Mutating a minibinder against a DUF6471 domain-containing protein

The target was a DUF6471 domain-containing protein from Cupriavidus.

Target sequence: MRLHCETIVAHIDTPWTRLASLTARGLLARKGCTYDELSRTLGSIGIEESPKSVELRIQRGAFRCSFFLQLVCALHADLPTALQRILDNKTTWEDACREIALAHLPEGAFSPRLSKRLEQAGIHISPTQLESRVNSGTFSFALLLQLSHVYPIPGLERFVDCSDVAKAASEADVAHP

Starting binder sequence: MSLRERRELRRLRPHLGEAIAAYSRETGRSEAEIEAEVDEALSKPAAIDYVDEVEELLGRGNYVEVIEKLLDVRR

A model of the two together, with the target as the first chain:
Amino acid sequence: MRLHCETIVAHIDTPWTRLASLTARGLLARKGCTYDELSRTLGSIGIEESPKSVELRIQRGAFRCSFFLQLVCALHADLPTALQRILDNKTTWEDACREIALAHLPEGAFSPRLSKRLEQAGIHISPTQLESRVNSGTFSFALLLQLSHVYPIPGLERFVDCSDVAKAASEADVAHP
Amino acid sequence: MSLRERRELRRLRPHLGEAIAAYSRETGRSEAEIEAEVDEALSKPAAIDYVDEVEELLGRGNYVEVIEKLLDVRR
Repeated sequence: MRLHCETIVAHIDTPWTRLASLTARGLLARKGCTYDELSRTLGSIGIEESPKSVELRIQRGAFRCSFFLQLVCALHADLPTALQRILDNKTTWEDACREIALAHLPEGAFSPRLSKRLEQAGIHISPTQLESRVNSGTFSFALLLQLSHVYPIPGLERFVDCSDVAKAASEADVAHP
Repeated sequence: MSLRERRELRRLRPHLGEAIAAYSRETGRSEAEIEAEVDEALSKPAAIDYVDEVEELLGRGNYVEVIEKLLDVRR
């Protein structure tokens, strides 16, 4: 018996997770870093993960924003001063993610208005769930990319072109007319 | 896997019983076998990347799909 599901709505195979994957792979390519080397450098900052596990997570693109920050730190990627300060002063990776997101969201951001703007950009998340994920710092890097389409994050353009973010938003909107 | 991520996955685990039962009924496989495979999947670092989707599927009552997604972690 075949399972009858809607078209894949999984967080793993969307324009946003594909962009997140391409962004992480692009960073590795620019740094000339293999997955074996990445695993070792992550280990040097206290993150124990095999090269195969890291590669699979990057290829899926559903990794958390905290994981992307670990990549940035392990690879010594350049950040603007404000973002570098957040990473330098973090208590946890999740706290850094929370601070980055909140620094770029307006007051009252977790309102029906933001959810509507995000929905128009192909982002289907309730205000309550968005607030929970942002405040705990457990949101995916793909969600950060989605948010950056609505509220720009200075420094993110070092890793992903604004035109590619806009293209992902356009593709996501077409998939959910 | 960080201590925070381990705690997060541990908090998810008690909510999977109904999904394991539904998957067992759908596939004819024993619940004990499915439970062991789910526990194996939750032991892997990549499992944390599935939590948001699993929670969404649980909220919708899409229990068979919950287990299908978790078993994908084992690759």

All structures and binding outcomes described here came from computation, and none was measured.

Step 1. The mutations P45A and Y50F in binder helix 3, together with E65K in helix 4, seemed to hurt predicted binding severely. In the parent sequence, here the starting design, P45 rested against target E49, while Y50 lay against target I12 and R60 and hydrogen-bonded to the arginine. E65 had no lasting contact. Phenylalanine keeps the tyrosine ring but lacks its hydroxyl, alanine removes the rigidity of proline, and lysine reverses the charge of glutamate. The variant could not be placed reliably on the target, and the loss could not be assigned to any one mutation. The parent sequence was kept.

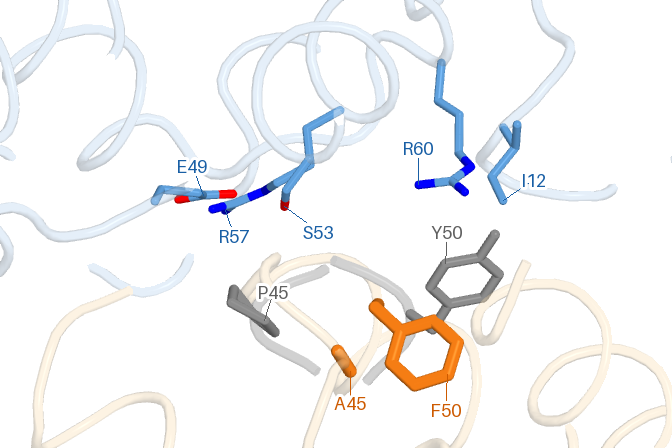
P45A and Y50F laid onto the parent's pose near target I12, E49, R57 and R60, with old side chains in gray, new ones in orange and target residues in blue. Each close-up shows one of several predicted models, with close polar atoms joined by dashes; only those that persist from model to model count as bonds in the text.

Step 2. Following R75Q, in the loop at the binder's C-terminus, the modelled complex was about equally stable. The arginine had only grazed target L56 and R60, and the glutamine made similarly faint contact with target K52 and L56. A residue this peripheral probably contributed little, with or without a positive charge. The parent sequence stayed as it was.

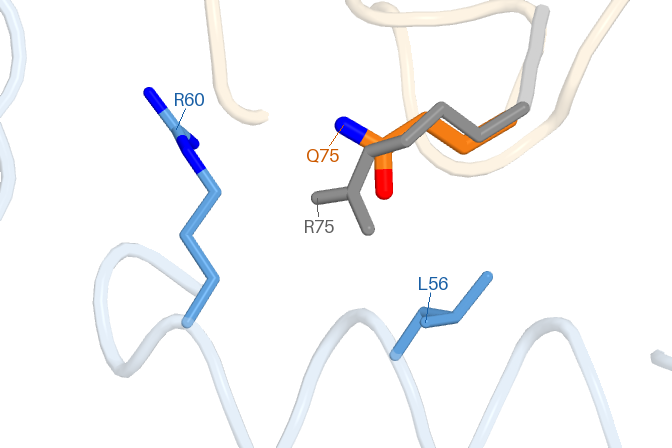
R75Q beside target L56 and R60.

Step 3. The combination of A46L, D49W and Y50W, all in binder helix 3, was predicted to destabilize the complex greatly. A46 had sat against target R57. D49 had formed a salt bridge with that same arginine while nestling against target A62 and F63, and Y50 had covered target I12 and R60. Every replacement was larger, and D49W also removed a negative charge. No dependable binding arrangement emerged. Crowding and the loss of the salt bridge were both plausible causes, but this step could not separate them. The mutations were discarded.

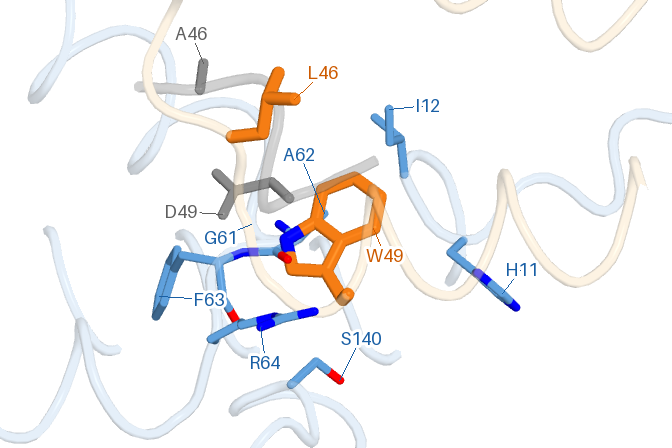
D49W and A46L laid onto the parent's pose, with target H11, I12, A62, F63 and R64.

Step 4. E8F in binder helix 1, P45D in helix 3 and E65W in helix 4 together appeared very harmful to predicted binding, and the variant found no convincing position on the target. Phenylalanine could not reproduce the salt bridge between binder E8 and target R64. Aspartate at 45 would have put a negative charge beside target E49, where proline had been, and tryptophan added bulk at a position with no regular contact. Any of these might have contributed, and none was carried forward.

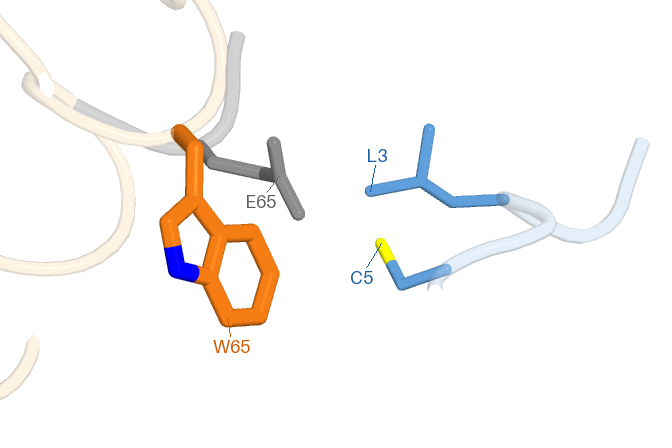
E65W laid onto the parent's pose near target L3 and C5.

Step 5. Following D49T alone, in binder helix 3, the computed complex was far less stable, with no trustworthy placement of the binder. Threonine is close to aspartate in size, but it is uncharged and cannot form a salt bridge with target R57. Its branching near the backbone also suits helices poorly and might have disturbed the fit against target A62 and F63. Both threonine and the tryptophan of step 3 lacked a carboxylate, which suggested that this charge pair was an anchor. D49 was retained.

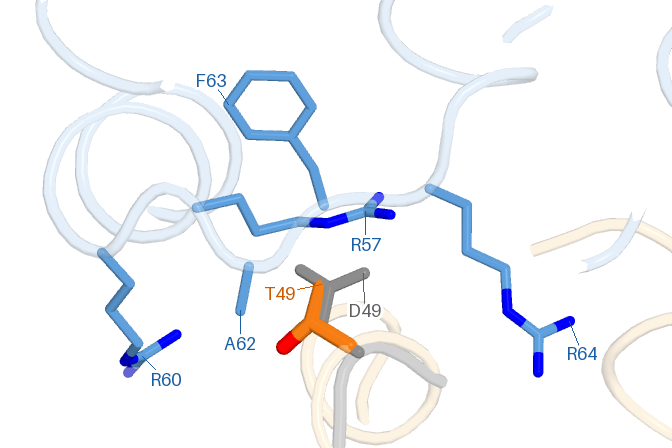
D49T laid onto the parent's pose, with target R57, R60, A62, F63 and R64.

Step 6. P45S, in binder helix 3, left the predicted stability essentially unchanged. Where proline had simply leaned on target E49, serine hydrogen-bonded to target E49 and S53. Elsewhere, binder E55 lost its salt bridge to target R133. The gain and loss may have offset each other, or both may have been minor, since hydrogen bonds at an exposed edge often just replace bonds to water. Proline was evidently not required here, but the parent sequence was kept.

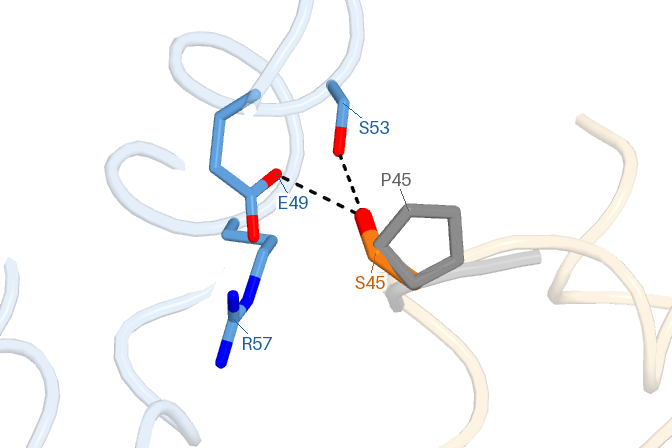
P45S with target E49, S53 and R57.

Step 7. I48L, also in binder helix 3, seemed to hurt predicted binding. Leucine lay against target R64 as isoleucine had, but the binder shifted, and the salt bridges from binder D52 to target R64 and from binder E55 to target R133 disappeared. The two side chains have the same atoms but branch at different points, so the shape of isoleucine probably helped align the neighboring charges. Because step 6 had tolerated the loss at E55, the loss at D52 was the likelier problem. I48 was retained.

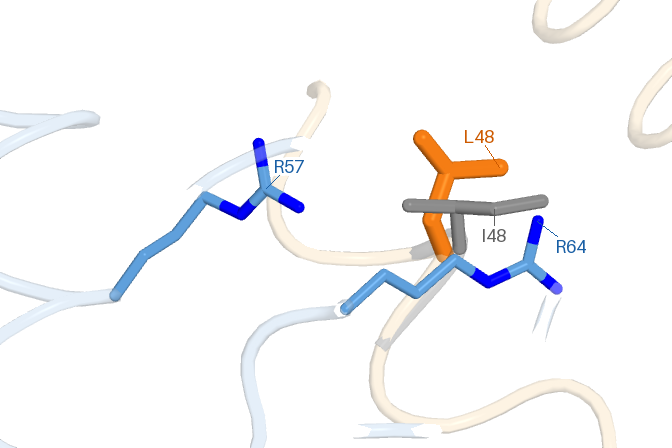
I48L with target R57 and R64.

Step 8. Following R75H, in the binder's terminal loop, the complex was predicted to be about as stable as before. Histidine made no persistent contact, giving up the arginine's light touch on target L56 and R60. Together with step 2, this suggested that the side chain at 75 mattered little. The parent sequence was unchanged.

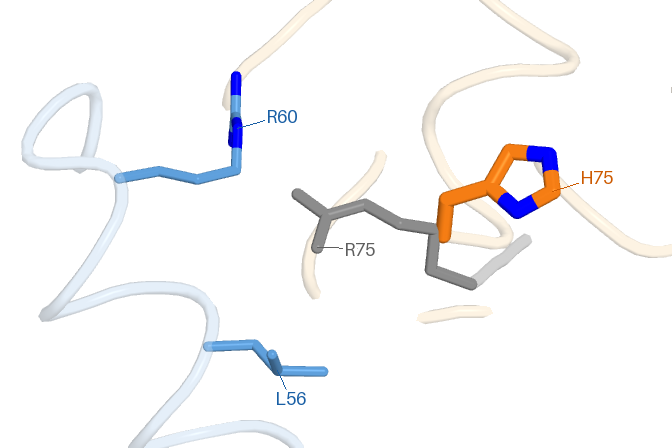
R75H near target L56 and R60.

Step 9. K69I, in binder helix 4, stabilized the modelled complex. Lysine had made no consistent contact, whereas isoleucine settled against target I8 and I12. These nonpolar side chains on a target helix suit a nonpolar partner, and covering them probably supplied the gain. The binder also shifted: I48 gained a backbone hydrogen bond to target R64, and Y50 came to rest on target A62 while losing its hydrogen bond to target R60. That bond was therefore dispensable in the new arrangement. The K69I variant became the parent sequence.

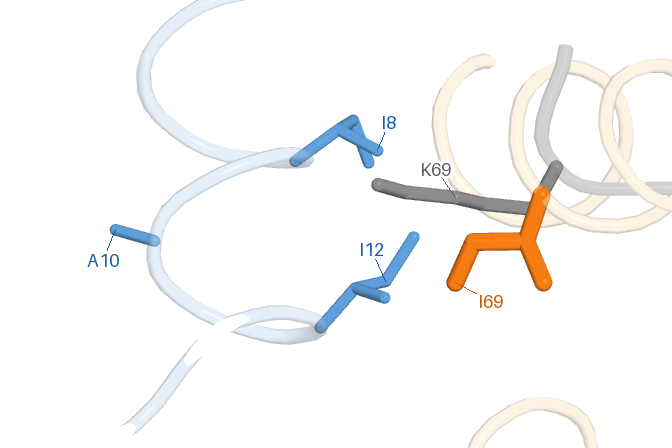
K69I with target I8, A10 and I12.

Step 10. E65Q, in binder helix 4, seemed not to matter for predicted binding. In the new parent sequence, E65 lay against target H4 and I8, while its neutral counterpart glutamine kept no regular contact. Neither the charge nor those contacts appeared to be worth much, a reminder that a residue can touch the target without holding it. E65 stayed.

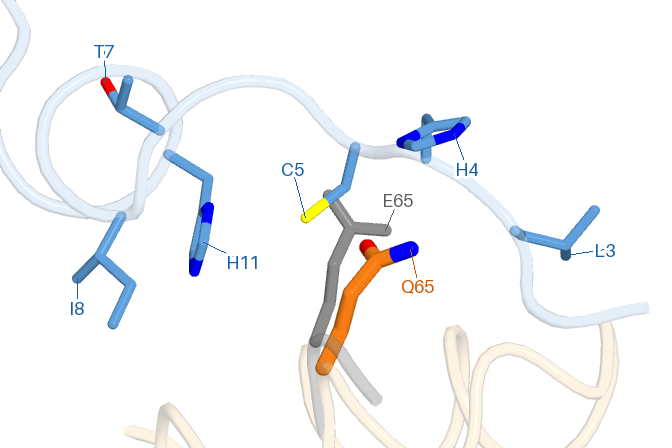
E65Q with target H4, C5, I8 and H11.

Step 11. Following R4Y in binder helix 1, E53P in helix 3 and E68L in helix 4, the computed complex was less stable. R4 had lain against target E94 and hydrogen-bonded to the backbone of target S136. Tyrosine touched target E94 and T138, but lacked that bond and the positive charge. E53 had only brushed target H11, whereas proline met target I12, and leucine at 68 contacted target I8 as glutamate had. Binder Y50 left target A62 and regained its hydrogen bond to target R60, and binder D72 formed a salt bridge with that arginine. The added contacts did not compensate, perhaps because R4 was missed or because proline strained the helix. The parent sequence was kept.

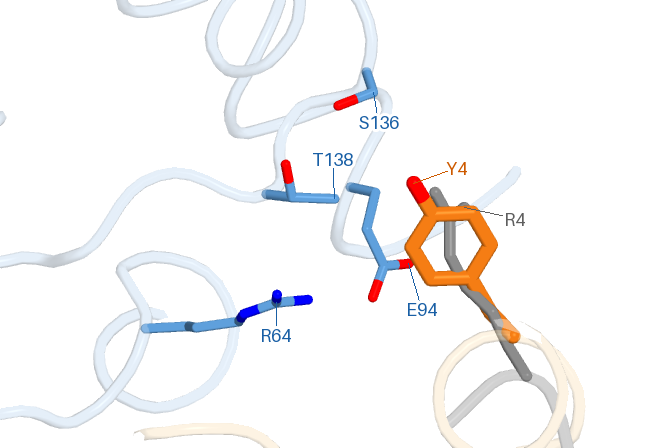
R4Y with target R64, E94, S136 and T138.

Step 12. E8K, in binder helix 1, strongly destabilized the predicted complex. Glutamate had formed a salt bridge with target R64, whereas lysine, which shares the arginine's charge, found no steady partner. The binder moved, R4 lost its hydrogen bond to the backbone of target S136, and D52 lost both its close fit and its salt bridge with target R133. The E8 charge pair thus seemed to position a wider set of contacts, consistent with step 4, where it had also been removed. E8 was retained.

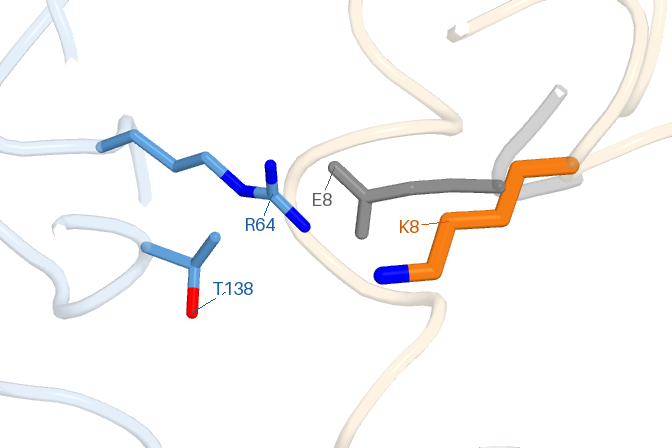
E8K with target R64 and T138.

Step 13. A41L in binder helix 2, with V64P and E65Q in helix 4, appeared to weaken predicted binding. Position 41 stayed out of contact with either side chain. Proline at 64 gave up valine's faint contact with target H4, and glutamine at 65 only skimmed target T7 instead of lying against H4 and I8. Binder I48 lost its backbone hydrogen bond to target R64, and Y50 moved from target A62 back to R60, reversing changes seen in step 9. Since E65Q alone had been neutral, suspicion fell on the other mutations, which might have altered the binder's own fold. None was adopted.

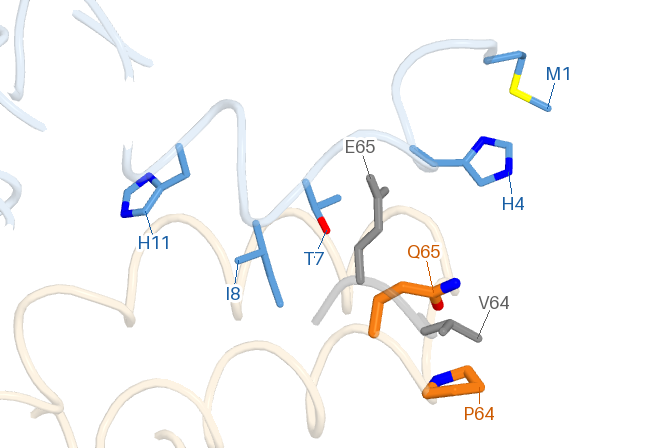
E65Q and V64P with target H4, T7, I8 and H11.

Step 14. Following I34V in binder helix 2, and E68A and D72S in helix 4, the modelled complex was more stable. Position 34 touched the target neither before nor after. Alanine at 68 kept the contact with target I8, while serine at 72 only lightly met target I12 and R60, without the backbone hydrogen bond that D72 had made to R60. Elsewhere, binder M1 gained a hydrogen bond between its backbone and that of target E48, and binder Y23 reached target C5. Smaller, uncharged residues may have let helix 4 sit more comfortably on the nonpolar patch, although no mutation could be credited individually. This variant became the parent sequence.

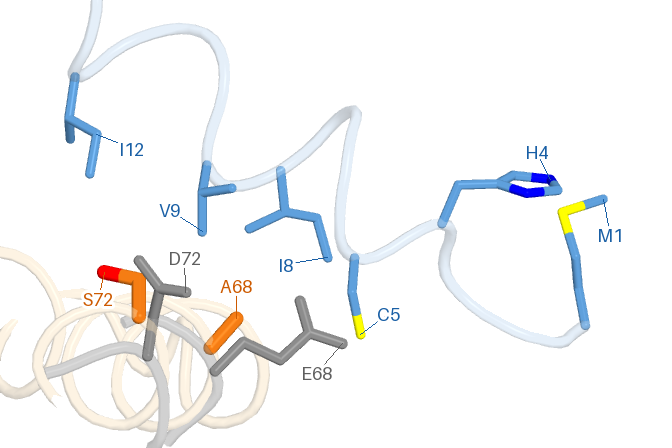
E68A and D72S with target C5, I8, V9 and I12.

Step 15. D52G, in binder helix 3, was predicted to destabilize the complex severely, leaving no reliable binding geometry. D52 had formed salt bridges with target R64 and R133, rested against R133 and hydrogen-bonded to target T138. Glycine has no side chain to do any of this, and its flexibility may also have loosened the helix. D52 was retained.

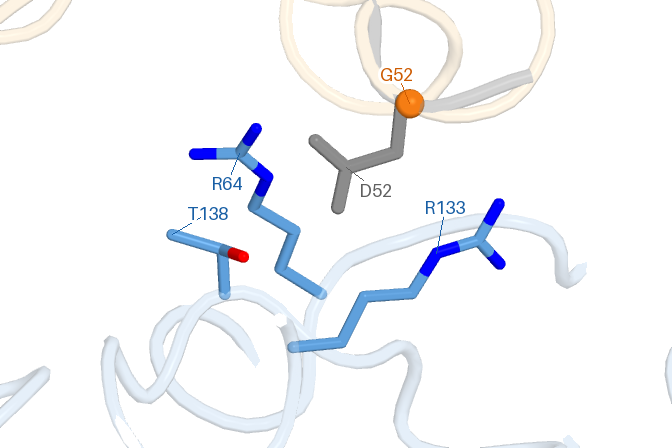
D52G laid onto the parent's pose, with target R64, R133 and T138.

The best design overall came from step 14 and carried I34V, E68A, K69I and D72S. Its interface was modelled with confidence, and its predicted binding was far better than that of the starting design.

Final binder sequence: MSLRERRELRRLRPHLGEAIAAYSRETGRSEAEVEAEVDEALSKPAAIDYVDEVEELLGRGNYVEVIAILLSVRR

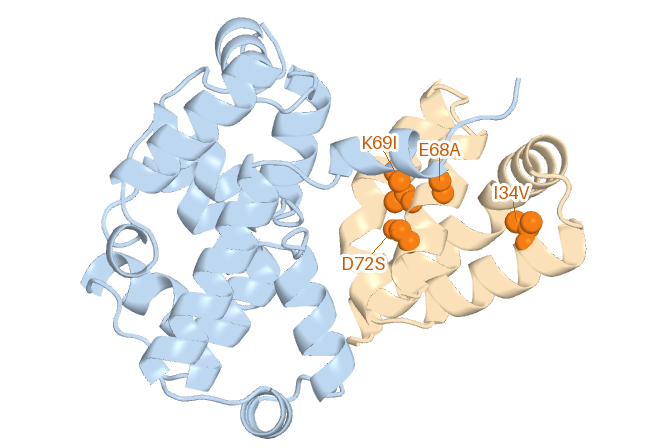
The whole final complex, with the target in pale blue, the binder in pale orange and the side chains that differ from the start as orange spheres.

For this target, the predictions favored acidic side chains facing its arginines: binder D49 for target R57, E8 for target R64, and D52 for target R64 and R133. Around these anchors, they preferred isoleucine to leucine at binder position 48. The best design also kept binder R4 paired with target E94 and the Y50 ring against target I12 and A62, though neither was tested alone.

The predictions also favored covering the nonpolar patch of target I8, V9 and I12 with isoleucine at binder position 69, with small, uncharged residues at 68 and 72 supported only as part of a combination. Binder positions 45, 65 and 75 tolerated the polar replacements tried singly. The changes to avoid were removing or reversing the anchoring negative charges and, less certainly, crowding helix 3 with large residues or introducing prolines into the helices.